# A nanobody against a bacterial dTTP/UTP pyrophosphatase

The target is a dTTP/UTP pyrophosphatase from a Spirochaetales bacterium. The site combines a strand and its flanking loops with parts of nearby helices, and the binder, a nanobody, approaches it mainly through CDR2 and CDR3.

Target sequence: MHTSFCTICYAFATMRAMDTVVLASSSPRRQELLKQMGIPFIVCAEEIDESWDGSGDILEFACRLAKKKIDSVLTKHLVRGSRWFIGADTLVLCGKRILGKPKNREEAESFLKFLAGKSHRVITGVALYDRHTDRYDYTSETAWVRFAPLEEEEIQWYLNTGEWQGVAGGYRIQQRAACFVESLRGNYSTVMGLPIRSIYVILKRNNYPFFG

Starting nanobody: DVQLVESGGGLVQPGGSLRLSCAASGRTFSIYAYGWFRQAPGKAREFVVAIQQEIVLGDAVSLEGRFTISRDNAKNTVYLQINSLRPEDTAVYYCASSSSPFYLNLRKESTYDYWGQGTLVTVSS

Computed backbone of the complex, before any changes:
């Protein structure tokens, strides 16, 4: 099945009422979430040093990493004609441990065993850069996720899917790991890595032209 | 069918300039993205610069601002202006057009379904 020419032209015309955003993230999850909002965007992302120095407020740290992603794009790429840049960073915190992207299957296994039967926090920091004013604005959002107790065969089943690769905490809530979630307090989109409500609010308060 | 035809390549001295053209047909020109890629002998094809509507994305570190993309909607043509040419710019330059007008990673080859034949730029020393 193909999309008709009239359908594509109509969707394009509708979206031209909004400014195109530069999304400073290579995360497919963040791209899908921004797409769900109907916000036109292009992707431009660079890897950054995400190391934690062990001090300060974790919410501020997430926002600082989000800002660094935007700054890396501005430093390393020629980007013209765009006003708005969005960066985001997602941290998984259980107890006092920050669970980054697992290096291998063994580390992913240890993360699942550590998260099993516990509640953990997923924190997403957001930075918005307005190139016209040369100003940054920030927001952050926390979701609390409770995992069921997990049996060894459930853990091995999940590890065999490969879904643990490349994601903080070693799991993707939107896929098979949804089976492990007993409850969620907060927004699902925060866990996926781009808090839709917070993105809407930060854009609105900066006068992003949602409505033309 | 969508067709892209590059022209403007040739032999040029170091420090010189060239303007490459990419004539597009078979689609609504103004709503899609267009990118320029290049492939030096023995190397992988690499992203140079792309345009979607008013937004231009290029690799400032690799290109040092010497490459400028533009478009003329009336002529259905995309241009690549290359200034201060260096021997390492020797490559076949390809024009490409996106598969969709929306939500594009302009640096990725998989974003582009349509490719021209390429035009050779040779910078002599």
């Amino acid at each position: 099945m193909h999309t008709s020419f009239c359908t594509i032209c109509y969707a394009f015309a509708t979206m031209r009422a909004m400014d195109t955003v530069v999304l400073a993230s290579s995360s497919p999850r963040r791209q899908e979430l921004l797409k769900q909002m109907g916000i036109p965007f292009i992707v431009c992302a660079e890897e950054i040093d995400e190391s934690w120095d062990g001090s300060g407020d974790i919410l501020e740290f997430a926002c600082r990493l989000a800002k660094k992603k935007i700054d890396s794009v501005l430093t390393k790429h020629l980007v013209r004609g765009s006003r708005w840049f969005i960066g985001a960073d997602t941290l998984v915190l259980c107890g006092k441990r920050i669970l980054g992207k697992p290096k291998n299957r063994e580390e992913a296994e240890s993360f699942l065993k550590f998260l099993a039967g516990k509640s953990h926090r997923v924190i997403t920091g957001v930075a918005l850069y307005d190139r016209h004013t040369d100003r940054y604005d920030y927001t952050s959002e926390t979701a609390w996720v409770r995992f069921a107790p997990l049996e060894e065969e459930e853990i091995q089943w999940y590890l065999n899917t490969g879904e643990w690769q490349g994601v903080a905490g070693g799991y993707r809530i939107q896929q098979r790991a949804a089976c492990f979630v007993e409850s969620l307090r907060g927004n699902y989109s925060t866990v996926m890595g781009l808090p839709i409500r917070s993105i809407y609010v930060i854009l609105k308060r900066n006068n992003y032209p949602f409505f033309g | 069918d969508v067709q892209l035809v590059e022209s403007g390549g040739g032999l040029v001295q170091p420090g010189g300039s060239l303007r490459l053209s990419c004539a597009a047909s078979g689609r609504t020109f103004s709503i899609y993205a267009y990118g320029w890629f290049r492939q030096a002998p023995g190397k992988a094809r690499e992203f140079v610069v792309a345009i979607q509507q008013e937004i231009v994305l290029g690799d400032a570190v690799s290109l040092e601002g010497r490459f400028t993309i533009s478009r003329d909607n009336a002529k259905n043509t995309v241009y690549l202006q290359i200034n201060s040419l260096r021997p390492e710019d020797t490559a076949v330059y390809y024009c490409a057009s996106s598969s969709s007008p929306f939500y594009l990673n302009l640096r990725k080859e998989s974003t582009y379904d349509y490719w021209g034949q390429g035009t050779l730029v040779t910078v002599s020393s």

Numbering runs sequentially along each chain, without an antibody numbering scheme. Every structure and outcome here is a computer prediction, with binding judged by a modelled interface score and never measured. Each mutant is compared with the template, the best design up to that point.

## CDR3 at the start of the strand

Changing phenylalanine 102 to threonine is predicted to be beneficial. The phenylalanine lies against the target's Ala11, Phe12 and Met15, whereas threonine meets target Pro40 and hydrogen-bonds to the backbone of Phe41. Binder Tyr103 also gains a backbone bond to Phe41. A small polar side chain seems to let the loop settle along the strand, at the cost of some hydrophobic contact. This mutant becomes the template.

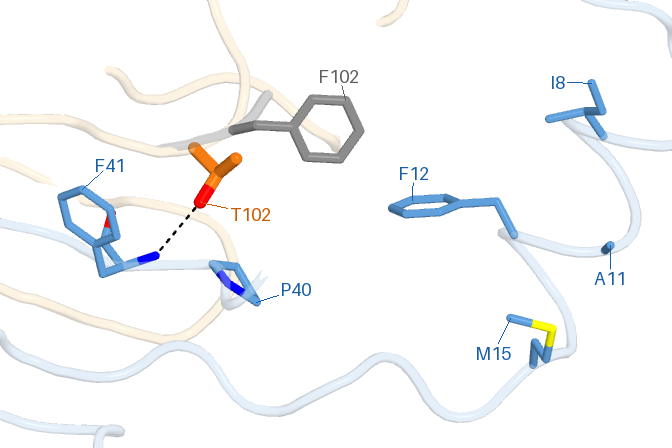
Phenylalanine 102 (old, gray) to threonine (new, orange), with target residues in blue, including Phe12, Met15, Pro40 and Phe41. The close-ups each come from a single predicted structure, whose polar contacts are dashed; the discussion ignores those that don't recur across predictions.

## CDR2 and its neighbors in CDR3

A mutant combining glutamine 52 to histidine with glutamate 54 to aspartate ranks higher. Before and after, position 52 only grazes target Thr20, and position 54 only grazes target Arg80 and Gly81, so the contacts do not explain the gain. Both substitutions enter the template.

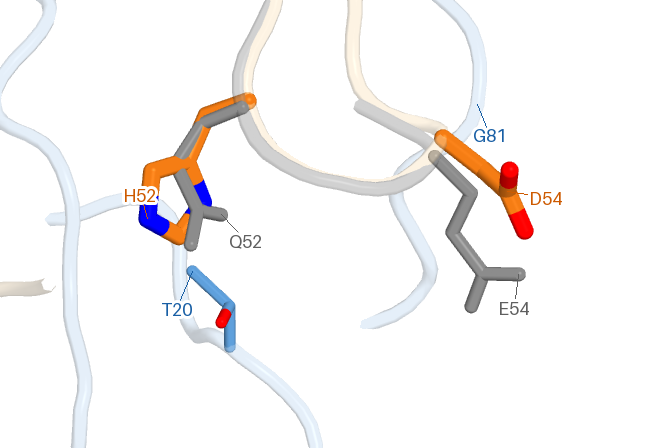
Glutamine 52 to histidine and glutamate 54 to aspartate, with target Thr20 and Gly81.

Leucine 57 to isoleucine is predicted to be neutral. The isomer keeps leucine's contacts with target Cys44 and Val79 and adds Ile42. This hydrophobic patch apparently accepts either shape, and the template stays as it is.

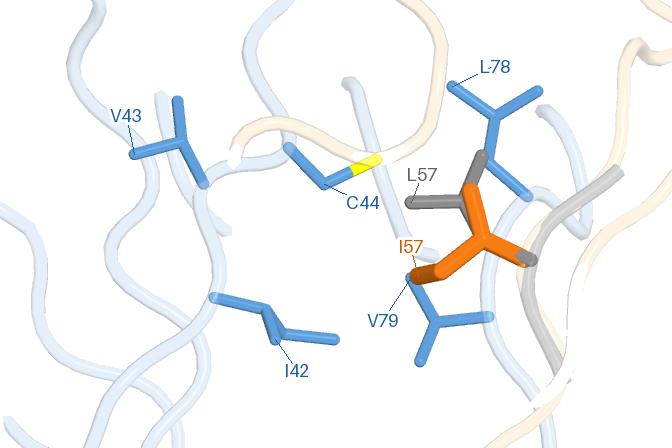
Leucine 57 to isoleucine, with target Ile42, Cys44 and Val79.

Together, leucine 57 to isoleucine, glycine 58 to leucine and serine 100 to asparagine rank far lower. Ile57 trades target Cys44 for Ile42. Leu58 keeps glycine's backbone bond to target Leu78 and adds contact with Leu78 and Arg80. Position 100 has no stable target contact in either form, but nearby binder Thr102 loses its bond to the Phe41 backbone, which may matter more than the added packing.

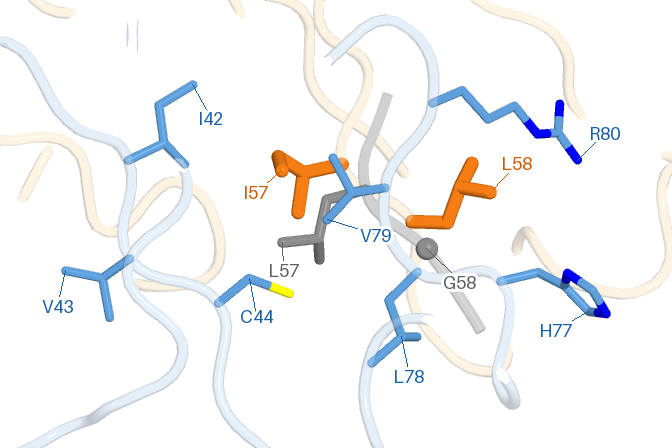
Leucine 57 to isoleucine and glycine 58 to leucine, with target Ile42, Cys44, Leu78, Val79 and Arg80.

With glutamine 53 to arginine and glycine 58 to leucine, the design is inferior by the score. Leu58 again rests against target Leu78. Arg53, however, gives up glutamine's hydrogen bond to target Thr20 and brings a positive charge near target Arg16. Repulsion is a plausible cause, though the pair does not isolate it.

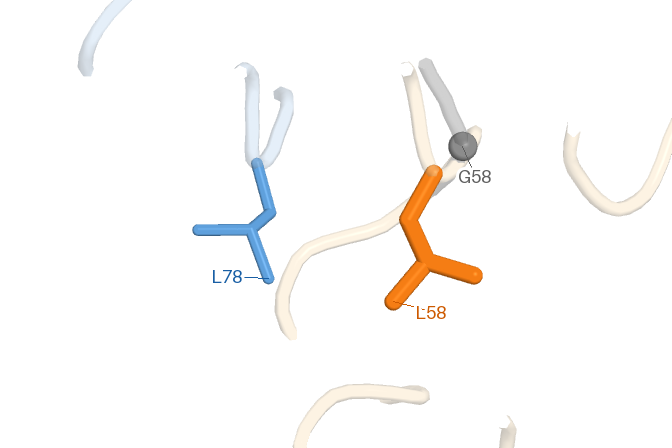
Glycine 58 to leucine, with target Leu78.

Tyrosine 103 to threonine is predicted to be deleterious. Tyrosine contacts the target's Lys35 and Phe41 and forms a backbone bond with Phe41. Threonine keeps only the packing against Phe41, while binder Thr102 rearranges its own bonding to that residue. The long aromatic side chain probably spans a surface that threonine cannot cover.

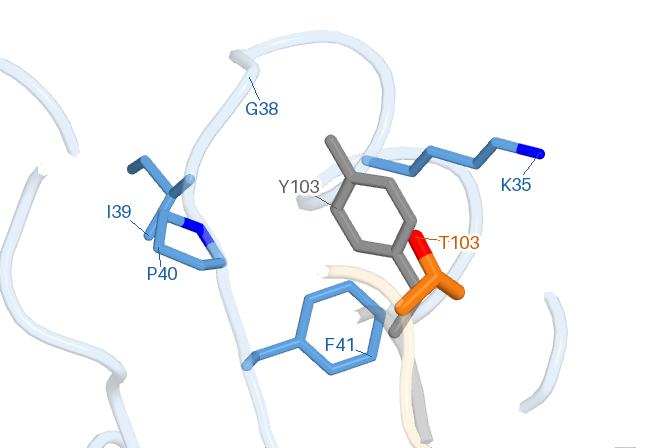
Tyrosine 103 to threonine, with target Lys35 and Phe41.

On its own, serine 100 to asparagine ranks lower. Neither residue holds a lasting contact with the target, and the only loss is between binder Leu57 and target Val79. An effect on the shape of CDR3 is possible, but the contacts give no clear reason.

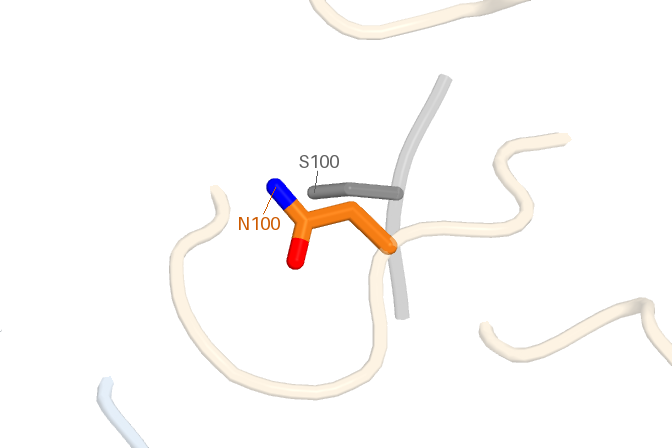
Serine 100 to asparagine, with no target residue near enough to draw.

Pairing leucine 57 to isoleucine with serine 100 to asparagine is predicted to be strongly deleterious. Ile57 exchanges target Cys44 for Ile42, and Asn100 remains out of steady contact. The single mutants point to asparagine as the likelier liability, although the pair fares worse than either alone.

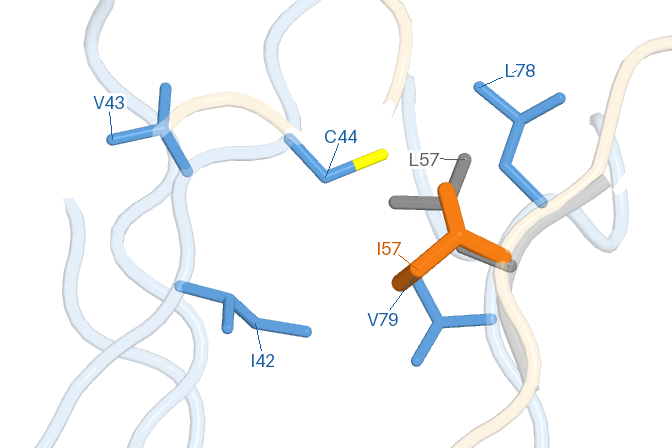
Leucine 57 to isoleucine, with target Ile42, Cys44 and Val79.

The mutant carrying glycine 58 to leucine, tyrosine 103 to leucine and serine 110 to glycine is far inferior by the score. It yields no reliable model of the complex, so new contacts cannot be read. Binder Ser110 has no stable target contact to lose, while Tyr103 has Lys35 and Phe41, making its removal a reasonable suspect.

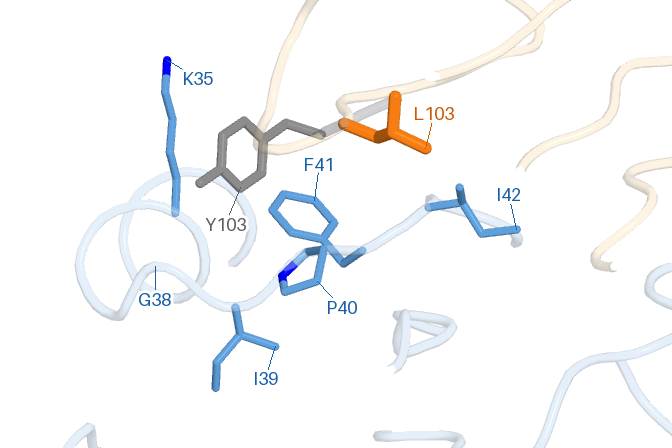
Tyrosine 103 to leucine, with target Lys35, Pro40 and Phe41.

Combining leucine 57 to isoleucine, glycine 58 to leucine and serine 98 to proline gives a design superior by the score. Ile57 moves from target Cys44 to Ile42 while keeping Val79. Leu58 retains the backbone bond and covers target Leu78 and Arg80, and the binder's framework Leu63 reaches target His77. Pro98, like serine, makes no steady contact, but might stiffen CDR3. The same CDR2 pair ranks far lower alongside Asn100, so its value seems to depend on CDR3. All three substitutions join the template.

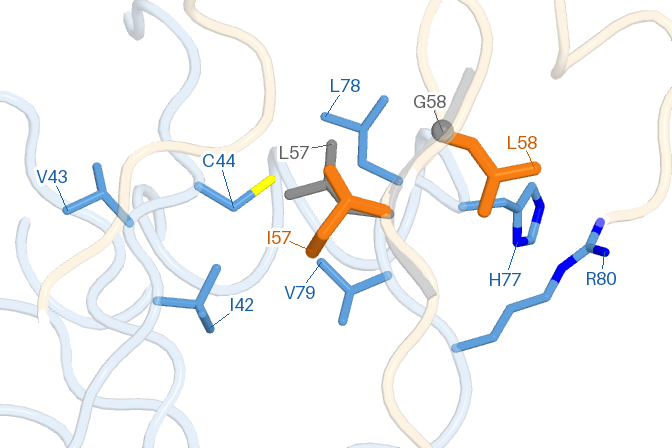
Leucine 57 to isoleucine and glycine 58 to leucine, with target Ile42, His77, Leu78, Val79 and Arg80.

Glutamine 53 to leucine with leucine 58 to tyrosine ranks lower. Tyr58 preserves leucine's contacts and adds a hydrogen bond to target Arg80. Leu53, though, cannot replace glutamine's hydrogen bond and merely brushes target Thr20, and binder Arg107 loses its bond to the backbone of target Ala45. The lost bonds may outweigh the new one.

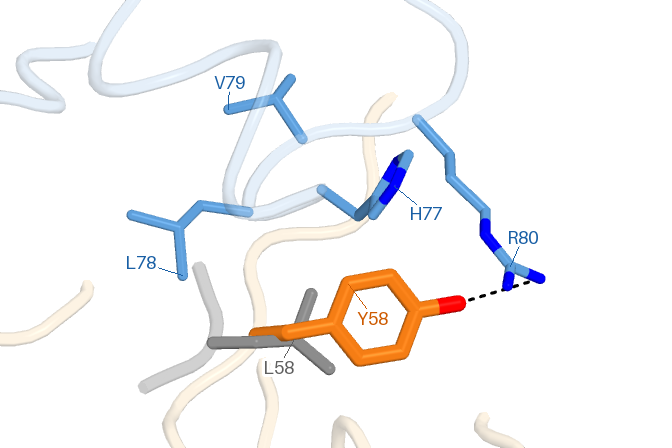
Leucine 58 to tyrosine, with target Leu78 and Arg80.

## CDR3 along the strand and CDR2 beside it

Tyrosine 103 to serine plus arginine 107 to glycine is predicted to be highly deleterious. Ser103 leaves target Lys35 and Phe41 and scarcely reaches Gln31. Gly107 forfeits arginine's salt bridge to target Glu46 and its hydrogen bond to the Ala45 backbone. The binder shifts position, as might be expected when a loop loses its hold at both ends of a strand.

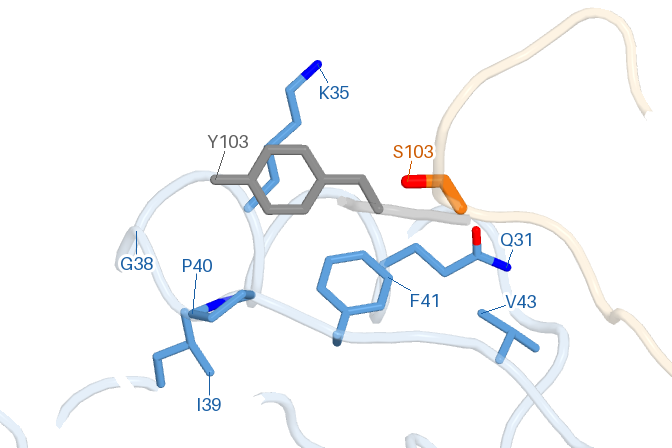
Tyrosine 103 to serine, with target Gln31, Lys35 and Phe41.

A mutant with leucine 104 to tyrosine, leucine 106 to methionine and arginine 107 to histidine ranks much lower. Tyr104 loses leucine's backbone bonds to target Phe41 and Val43. Met106 stays against target Ile42 and takes up a backbone bond with Val43. His107 keeps the Ala45 bond and meets target Cys44 and His77, but the Glu46 salt bridge is gone. The pose moves, and the new contacts appear not to compensate.

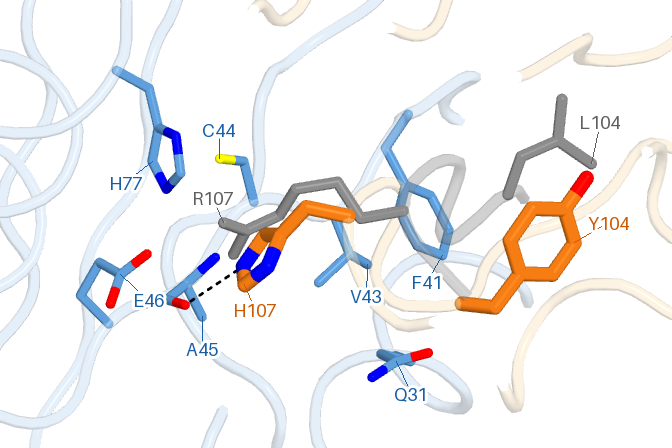
Leucine 104 to tyrosine and arginine 107 to histidine, with target Phe41, Val43, Ala45 and Glu46.

By the score, tyrosine 103 to valine with arginine 107 to serine is greatly inferior. Val103 only skims target Gln31 instead of holding Lys35 and Phe41, and Ser107 makes neither the Glu46 salt bridge nor the Ala45 bond. The binder is again displaced, and its Thr102 leaves target Pro40 and Phe41. These short side chains presumably lack the reach of the originals.

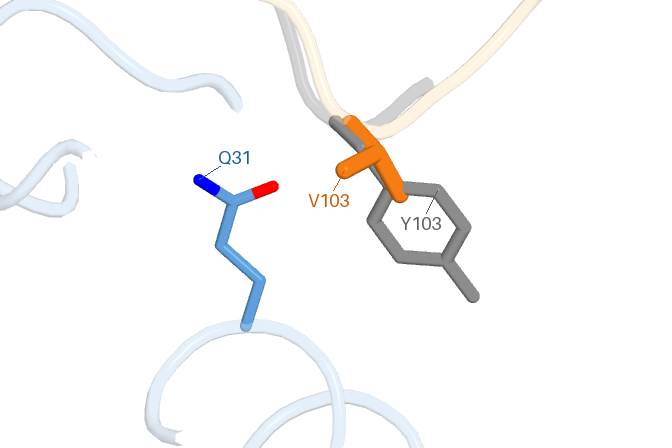
Tyrosine 103 to valine, with target Gln31 and the old binder superposed on the new pose.

Leucine 58 to glycine together with leucine 106 to phenylalanine ranks far lower. Gly58 keeps the backbone bond but loses the side-chain contact with target Leu78 and Arg80. Binder Ile57 also leaves target Val79, and binder Leu63 leaves His77. Phe106 sits against target Ile42 as leucine does. Looser CDR2 packing is the visible change, though the bulkier ring may contribute.

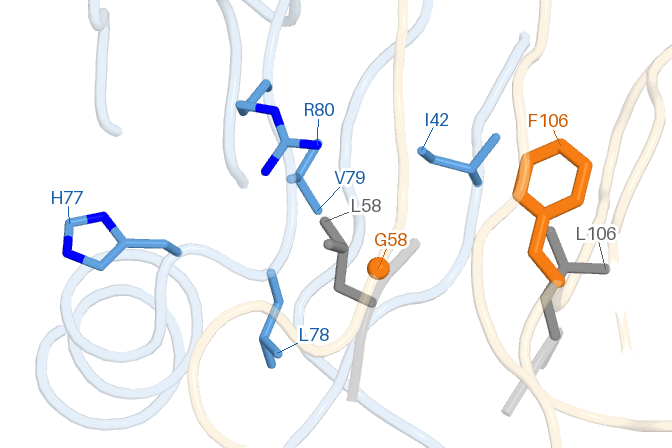
Leucine 58 to glycine and leucine 106 to phenylalanine, with target Ile42, Leu78 and Arg80.

The pair leucine 58 to serine and leucine 104 to arginine is predicted to be severely deleterious. No dependable pose emerges. In the template, Leu58 covers target Leu78 and Arg80, and Leu104 pairs its backbone with target Phe41 and Val43. Putting polar or charged groups in their place could disturb either patch.

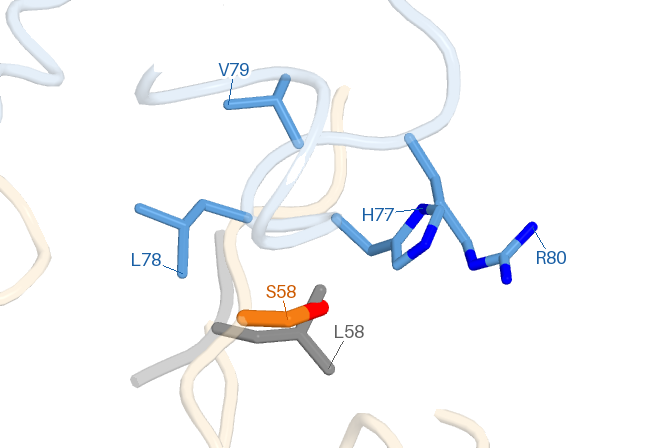
Leucine 58 to serine, with target Leu78 and Arg80.

Tyrosine 103 to asparagine with leucine 106 to lysine is far inferior by the score. The complex again cannot be modelled with confidence. Asparagine lacks the ring that meets target Lys35 and Phe41, and lysine would bring a charge to the hydrophobic target Ile42, so either could be responsible.

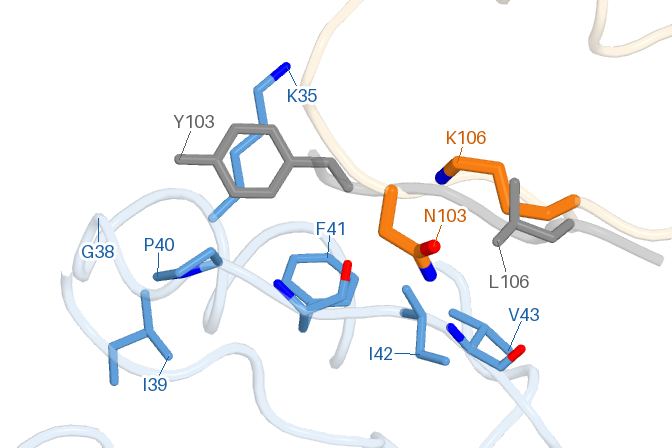
Tyrosine 103 to asparagine and leucine 106 to lysine, with target Lys35, Phe41 and Ile42.

## The interface as a whole

The best design carries His52, Asp54, Ile57, Leu58, Pro98 and Thr102. It ranks far higher than the starting nanobody, and its interface is predicted with confidence.

Best design: DVQLVESGGGLVQPGGSLRLSCAASGRTFSIYAYGWFRQAPGKAREFVVAIHQDIVILDAVSLEGRFTISRDNAKNTVYLQINSLRPEDTAVYYCASPSSPTYLNLRKESTYDYWGQGTLVTVSS

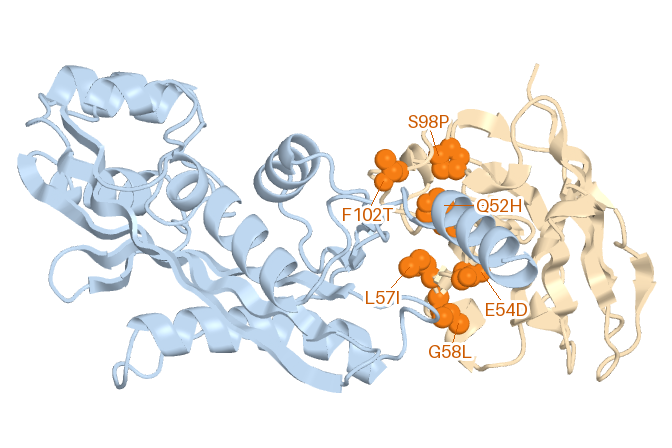
The final complex, with the target pale blue, the binder pale orange and side chains that differ from the start as orange spheres.

The predictions favor a CDR3 that hydrogen-bonds along the backbone of the target's Phe41 to Val43 strand. That means small, polar threonine at binder position 102, aromatic tyrosine at 103 against target Lys35 and Phe41, and the backbone pairing of Leu104. Binder Leu106 supplies a hydrophobic partner for target Ile42, and Arg107 a long, positive side chain for target Glu46.

In CDR2, they favor a neutral hydrogen-bonding residue at 53 for target Thr20, an aliphatic one at 57 for target Ile42 and Val79, and, in the final combination, leucine at 58 over target Leu78 and Arg80.

They disfavor a smaller residue at binder position 103 and asparagine at 100, each tested alone. On the weaker evidence of combined substitutions, they also argue against positive charge at 53, 104 or 106, and against giving up the salt bridge at 107.